# Fitting a minibinder to the loops of an L,D-transpeptidase domain

A proline flanked by two glycines marks this site, offering a small nonpolar ring with no neighbouring side chains to hide it. It belongs to the target, an L,D-TPase catalytic domain-containing protein from Pseudomonadota.

Target sequence: MLKKFIAIGLIAMTTTASAYYDDDYAPFPRRISTGNIIKVDLGKLAWAAYDDAGYLVRWGRASGGKKYCPDIGRGCRTVTGTYTIYRKQGPGCKSSRFPVGRGGAPMPYCMHFKGGYALHGGQVPGYNASHGCIRLHYGDAEWLNQDFVRVGSTRVNIKY

Starting binder, 63 residues: MKYTEEDYEKFYKMFYKLRLKEFIQLGGNPDDPKQFAKFMKRFERFMKELKQYYDENGYEPDQ

Structure prediction before any mutation:
Amino acid sequence: MLKKFIAIGLIAMTTTASAYYDDDYAPFPRRISTGNIIKVDLGKLAWAAYDDAGYLVRWGRASGGKKYCPDIGRGCRTVTGTYTIYRKQGPGCKSSRFPVGRGGAPMPYCMHFKGGYALHGGQVPGYNASHGCIRLHYGDAEWLNQDFVRVGSTRVNIKY
Amino acid sequence: MKYTEEDYEKFYKMFYKLRLKEFIQLGGNPDDPKQFAKFMKRFERFMKELKQYYDENGYEPDQ
């Protein structure tokens, strides 16, 4: 599909065509020893999905929690470590925490892994920008939610 | 609670803006009629799925 062609977009790189560098080379190993996992590297602003056999099947850009959130007066980095995804909801998933004091912001295709932390579809601006959740491009979040993640089984590993 | 026509219009406007921004960010050309038609078809499918989700699961509007 056309979205996959843009995998890298920072070449001559000052063009308006892309805010991302997304070439054919994934910033993740092609194979790992233990699969059924989503690897999220927020230092590289990227994620990768590995099938049950440990093969890289898809990767993309990510935006996780920023160092400090002025609106709540504290740090808001995404928790790191390895967790099992324990809940997912479809396109209408909403945050219960934000906006503050009101129902919540849309979190299409949310996949919760620890407390209120989730991966979901949203804006991926090329830097860590969230209150703690991991934002993925909408098509990537949809694919993970609908085609990859098995609740109670698929893990996510998060680092900075 | 029921997902109303006003709720649909609100989410349509919001998600159209966000998903068009993403389309452009990912190298899409909204001035190309074929690319834009493909974007719109995918976007309208998302909006249809969103309505179906709220019809099946309920909707809690902001209070």

All structures and binding effects described here come from computation rather than measurement.

The proline is the target's Pro91. The binder's second helix lies against it, while the first helix runs past the target's Pro106, Pro108, Gln123, His137 and Tyr138. Each trial makes one or more swaps in the working design, the best binder so far, and is compared with it. Swaps always name binder residues.

## Around the target's Pro91 and Lys94

Trial 1 changes glutamate 60 to alanine. Glu60 sits in a loop near the binder's end and hydrogen-bonds through its backbone to the target's Lys94. With this swap, the complex is predicted to form less readily. Ala60 keeps the bond, but the binder shifts and its Tyr53 loses contact with the target's Gly90 and Pro91. The glutamate's charge may help position the loop near the lysine. The starting binder remains the working design.

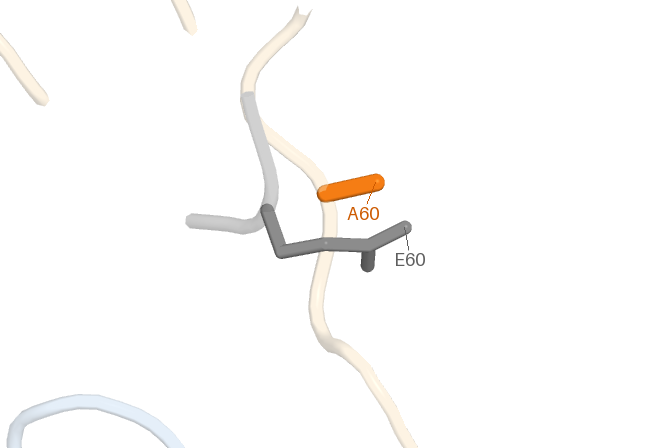
Glutamate 60 to alanine, with the old side chain gray and the new one orange; target residues, blue in the close-ups, are too distant to appear here. These views use one predicted model apiece and draw its polar contacts as dashes; some don't hold up in repeat predictions, and the text doesn't count them.

Trial 2 changes leucine 50 to tyrosine. Leu50, on the second helix, rests against the target's Pro91. In the model, interaction with the target is strongly disfavoured. Tyr50 reaches both Pro91 and Gly92, yet the binder's Tyr53 loses its hydrogen bond to the target's Gln89. The larger ring probably crowds its neighbours, and the swap is dropped.

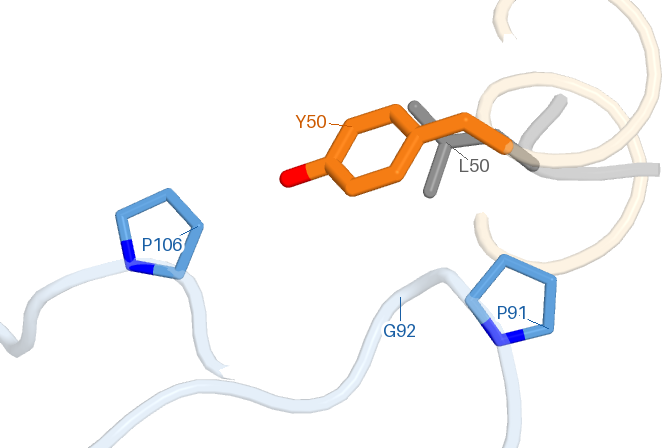
Leucine 50 to tyrosine, beside the target's Pro91, Gly92 and Pro106.

Trial 3 combines phenylalanine 11 to isoleucine, glycine 27 to arginine and tyrosine 54 to lysine. Phe11, on the first helix, grazes the target's Pro106, and Gly27 lies in a loop without lasting target contact. Tyr54, on the second helix, covers the target's Gly92 and hydrogen-bonds to its backbone. This form is predicted to perform far worse than the working design, and cannot be placed reliably on the target. Trading Tyr54's ring for a positive charge near the target's Lys94 is one plausible cause, but the swaps cannot be separated. None is kept.

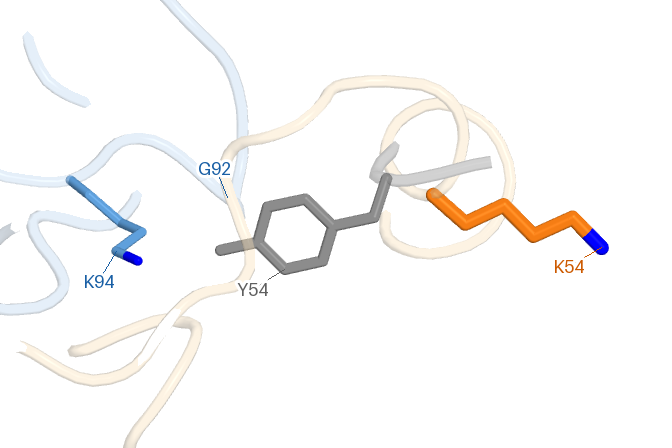
Tyrosine 54 to lysine near the target's Gly92 and Lys94, with the variant overlaid on the earlier pose.

Trial 4 changes phenylalanine 46 to methionine. From the second helix, Phe46 touches the target's Pro91, Pro108 and Tyr109. The variant is expected to engage the target much less strongly, and no dependable binding position emerges. Methionine is also hydrophobic, but its flexible chain probably cannot replace a broad, rigid face among these rings. Phe46 stays.

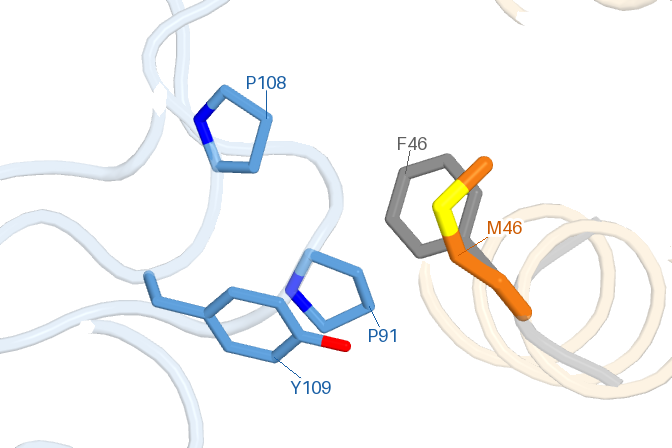
Phenylalanine 46 to methionine, overlaid on the earlier pose with the target's Pro91, Pro108 and Tyr109.

## Between the target's prolines and Tyr138

Trial 5 combines leucine 18 to asparagine, arginine 19 to methionine and tyrosine 53 to tryptophan. On the first helix, Leu18 touches the target's Gln123 and forms a backbone hydrogen bond with it, while Arg19 leans on Tyr138. On the second, Tyr53 hydrogen-bonds to the target's Gln89 and covers Gly90, Pro91 and Gly92. Taken together, these swaps appear to favour binding in the model.

The pose shifts. Asn18 keeps the Gln123 contacts and adds Tyr138, which Met19 also touches. Trp53 gives up the hydrogen bond but lies along the whole stretch from Gln89 to Gly92. Glycines leave the backbone exposed, which may suit a wide, flat ring, although no single swap can take the credit. All three enter the working design.

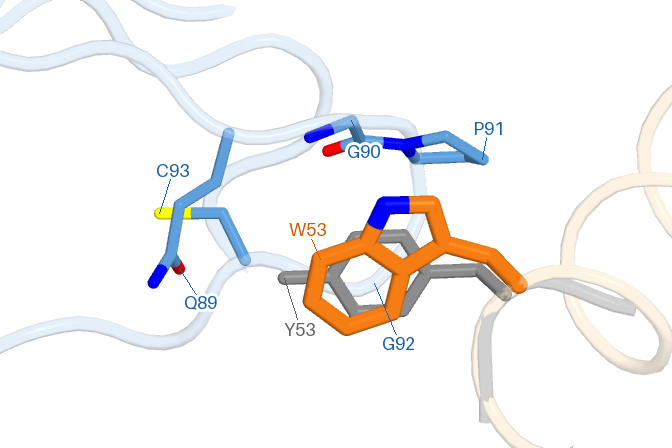
Tyrosine 53 to tryptophan, along the target's loop from Gln89 to Cys93.

Trial 6 combines phenylalanine 11 to glutamine, phenylalanine 15 to asparagine and leucine 50 to glycine. Phe11 now touches the target's Pro106, Phe15 on the first helix spans Pro106, Pro108 and Tyr138, and Leu50 still meets Pro91. When these swaps are introduced, predicted binding declines sharply, leaving no trustworthy pose. Each removes nonpolar surface, and glycine also tends to destabilize a helix, so several causes are possible. The set is discarded.

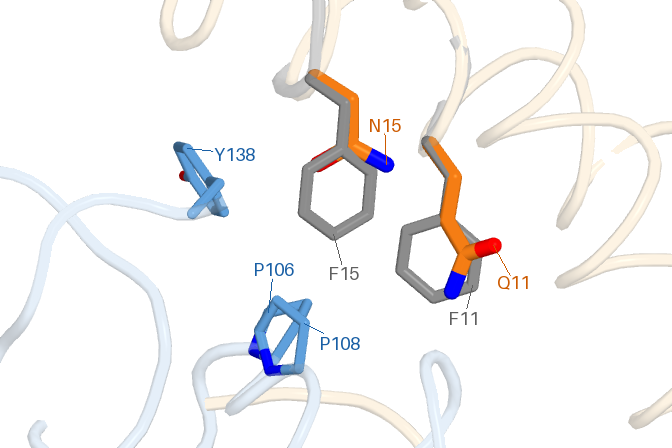
Phenylalanine 15 to asparagine and phenylalanine 11 to glutamine, overlaid on the earlier pose near the target's Pro106, Pro108 and Tyr138.

Trial 7 combines phenylalanine 15 to isoleucine, glutamate 22 to tyrosine and tyrosine 54 to asparagine. Phe15 and Tyr54 hold the contacts already described. Glu22, on the first helix, lies against the target's His137 and Tyr138, hydrogen-bonding to the histidine and to the tyrosine's backbone. The complex is predicted to form far less readily.

The binder takes a different pose. Ile15 moves to the target's Pro91 and Tyr109, Tyr22 to Gly90, Pro91 and Gln146, and Asn54 to Gln123 and Tyr138. The helices have roughly exchanged partners, so these new contacts probably reflect the loss of the original fit. The working design is unchanged.

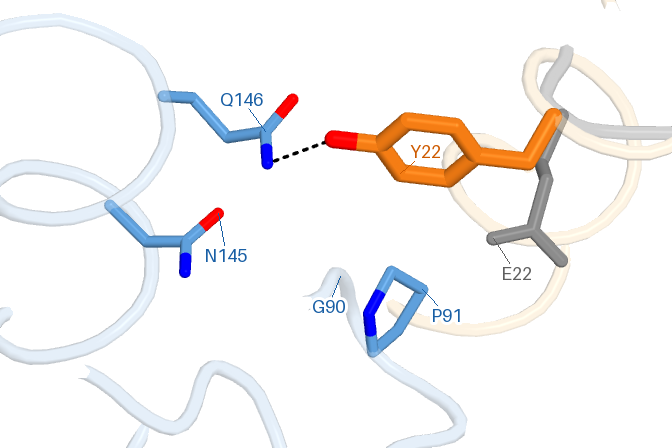
Glutamate 22 to tyrosine near the target's Gly90, Pro91 and Gln146, with the old binder overlaid on the new pose.

Trial 8 changes phenylalanine 46 to isoleucine, again at the junction of the target's Pro91, Pro108 and Tyr109. Interaction is computed to be strongly disfavoured, and the binder's placement becomes uncertain. Read alongside the methionine result, this suggests that the spot needs the shape of an aromatic ring as well as hydrophobicity. Phe46 is retained.

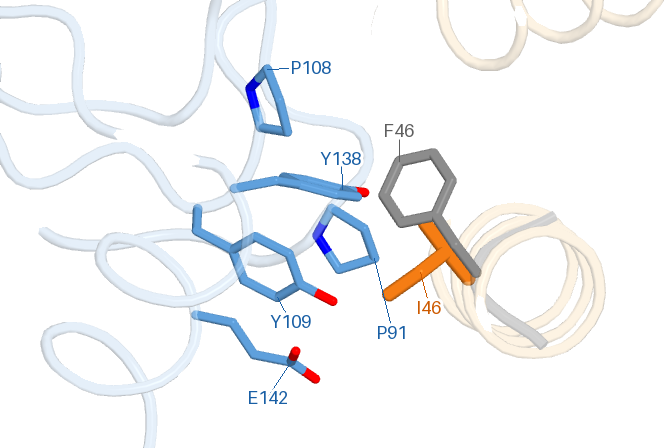
Phenylalanine 46 to isoleucine, among the target's Pro91, Pro108, Tyr109 and Tyr138.

Trial 9 combines methionine 19 to phenylalanine, glutamate 22 to aspartate and glutamate 60 to aspartate. Met19 touches the target's Tyr138, Glu22 bonds to His137 and Tyr138, and Glu60's backbone bonds to Lys94. This form is expected to perform far worse than the working design, and the model settles on no convincing arrangement. Aspartate keeps the charge but is one carbon shorter, so Asp22 may fall short of its partners. The other swaps could also contribute, and all are dropped.

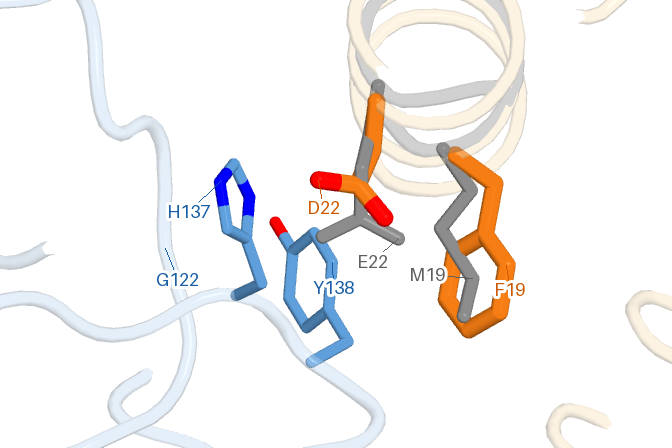
Glutamate 22 to aspartate and methionine 19 to phenylalanine, overlaid on the earlier pose near the target's Gly122, His137 and Tyr138.

Trial 10 makes phenylalanine 15 to isoleucine alone, replacing the ring that spans the target's Pro106, Pro108 and Tyr138. The variant is predicted to engage the target much less strongly and has no reliable pose. This swap is therefore enough for a large loss without its companions from trial 7. A short, branched side chain probably cannot bridge those rings, and it is not adopted.

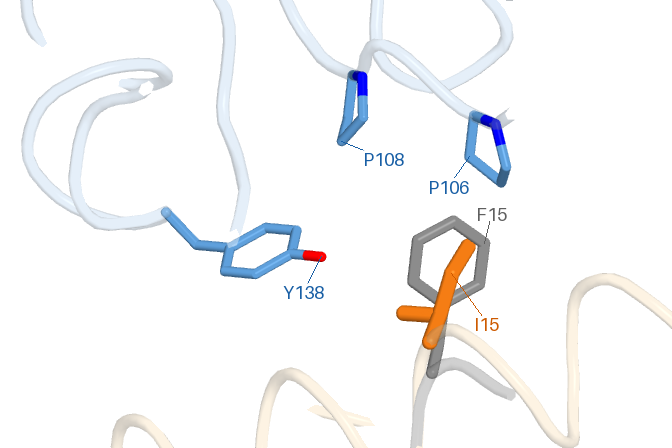
Phenylalanine 15 to isoleucine, facing the target's Pro106, Pro108 and Tyr138.

Trial 11 combines phenylalanine 15 to tyrosine, asparagine 18 to alanine and glutamate 49 to aspartate. Phe15 spans the same target rings, Asn18 touches Gln123 and Tyr138, and Glu49, on the second helix, sits near the like charge of the target's Glu142. As a group, the swaps appear to favour modelled binding.

The pose shifts, and Tyr15 holds Pro108 and Tyr138 while leaving Pro106. Ala18 still touches Tyr138 and keeps the bond to Gln123, which uses the binder's backbone. Asp49 remains near Glu142. Keeping a ring at position 15 probably preserves the fit, but the contacts do not reveal the source of the gain. All three swaps are carried forward.

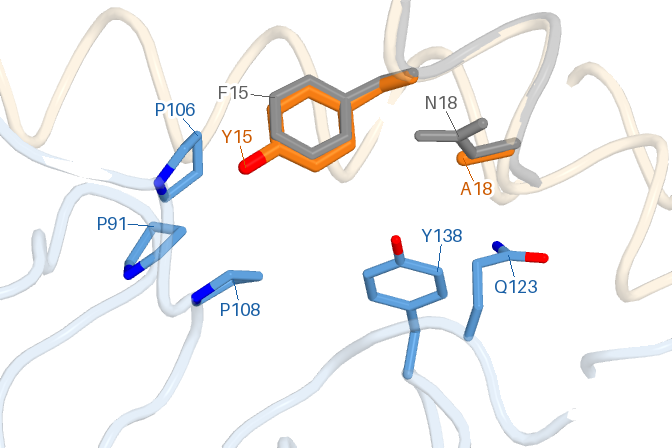
Phenylalanine 15 to tyrosine and asparagine 18 to alanine near the target's Pro108, Gln123 and Tyr138, with the old binder overlaid on the new pose.

## The rim of the interface

Trial 12 combines alanine 18 to asparagine, phenylalanine 43 to leucine and aspartate 62 to glycine. Ala18 meets the target's Gln123 and Tyr138, while Phe43 on the second helix has no lasting target contact. Asp62, in the tail, only brushes the target's Arg102, Gly103 and Gly104. With these swaps introduced, predicted binding holds about steady. Asn18 again lies against Gln123, Leu43 stays clear of the target, and Gly62 skims Lys94. Unless their effects cancel, these positions seem tolerant. The working design stays as it is.

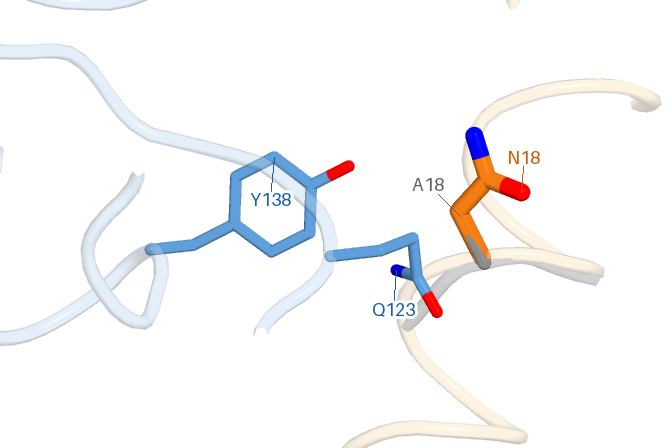
Alanine 18 to asparagine, beside the target's Gln123 and Tyr138.

Trial 13 combines glycine 27 to valine, glycine 28 to tyrosine and proline 61 to aspartate. Neither loop glycine makes steady contact with the target, and Pro61 in the tail just reaches Lys94. The complex is predicted to form far less readily, with no credible pose. Lost contacts hardly explain this. Glycine permits turns that other residues resist, so the binder's own shape may be disturbed. None of the swaps is kept.

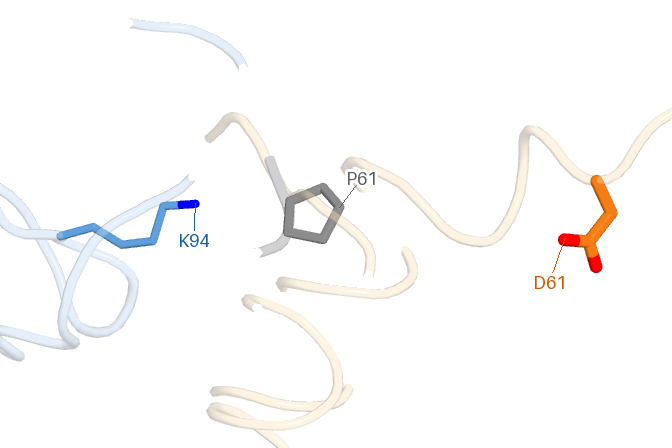
Proline 61 to aspartate near the target's Lys94, with the variant overlaid on the earlier pose.

Trial 14 changes phenylalanine 11 to aspartate. In the current pose, Phe11 no longer has a steady target contact. Under this variant, interaction is predicted to be favoured. Asp11 makes no steady contact either, so the interface offers no direct explanation. Replacing an unused hydrophobic ring with a charge may suit the binder's surface. Asp11 joins the working design.

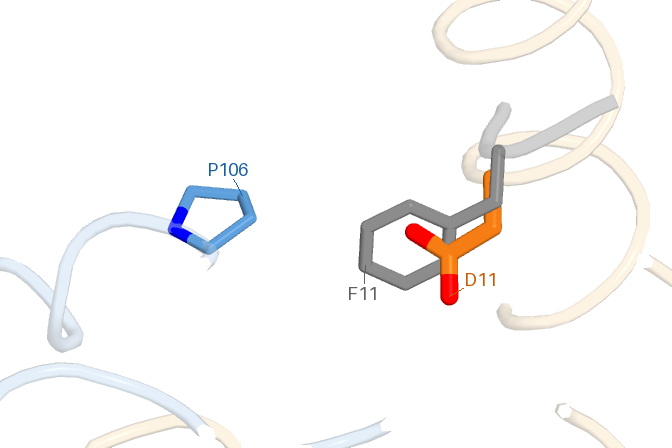
Phenylalanine 11 to aspartate, shown with the target's Pro106.

## The target's His137 and Pro91

Trial 15 combines leucine 26 to phenylalanine, phenylalanine 46 to leucine and leucine 50 to phenylalanine. Leu26, on the first helix, rests on the target's His137, while Phe46 and Leu50 share Pro91. This form is computed to perform far worse than the working design. In a different pose, Phe26 leaves the target, Leu46 only grazes Gly92 and Lys94, and Phe50 moves to Lys94 and Pro106. The result agrees with the earlier losses from removing the ring at 46 or adding one at 50, though it isolates neither. The set is dropped.

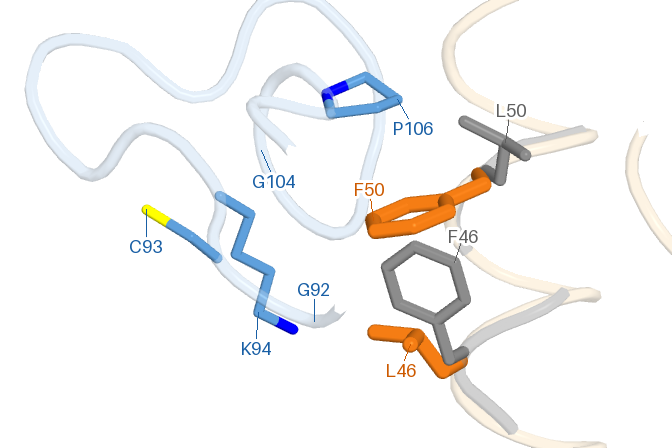
Leucine 50 to phenylalanine and phenylalanine 46 to leucine near the target's Gly92, Lys94 and Pro106, with the old binder overlaid on the new pose.

Trial 16 changes leucine 26 to aspartate, at the same contact with the target's His137. The variant is expected to engage the target much less strongly. Asp26 scarcely reaches the histidine, and neighbouring hydrogen bonds disappear: the binder's Glu22 releases His137, and its Gln25 releases the backbone of the target's Val124. Leucine probably seats this end of the helix so that those bonds can form. Leu26 stays.

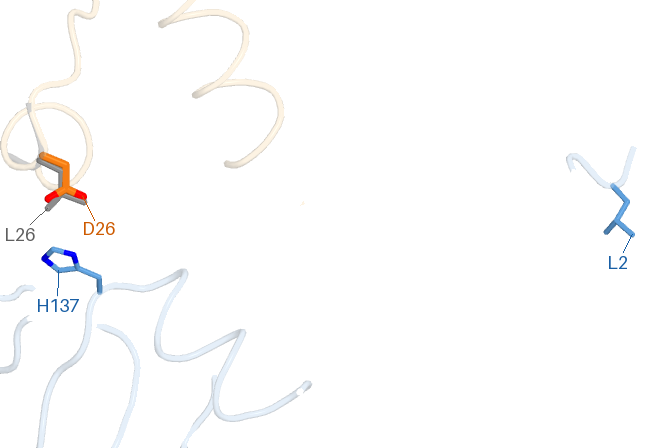
Leucine 26 to aspartate, with the target's His137 and Leu2.

## What the target wants from a binder

The best design is the one from trial 14. It differs from the start by Asp11, Tyr15, Ala18, Met19, Asp49 and Trp53, and is predicted to bind far better, with a confidently modelled interface.

Final binder: MKYTEEDYEKDYKMYYKAMLKEFIQLGGNPDDPKQFAKFMKRFERFMKDLKQWYDENGYEPDQ

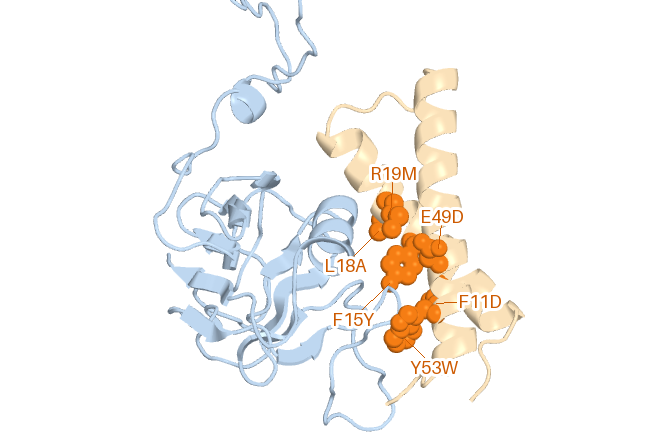
The whole final complex, with the target pale blue, the binder pale orange and side chains that differ from the start as orange spheres.

On the second helix, the predictions favour Phe46 against the target's Pro91, Pro108 and Tyr109, with a compact leucine at 50. Broad rings at 53 and 54 cover the target's Gln89 to Gly92, though their individual contributions are not isolated.

On the first helix, they favour an aromatic residue at 15 against the target's Pro108 and Tyr138, and leucine at 26 against His137. The best design also keeps Glu22 bonded to His137 and Tyr138, Gln25 bonded to Val124, and methionines at 14 and 19 against Pro106 and Tyr138 respectively. Position 18 bonds through its backbone and seems to accept alanine or asparagine, while aspartate is preferred at 11 in the final pose.

The predictions argue against aliphatic replacements at 15 or 46, a bulky ring at 50, aspartate at 26 and alanine at 60. More tentatively, since these changes come only in groups, they discourage altering Glu22, Tyr54 or the binder's loop glycines.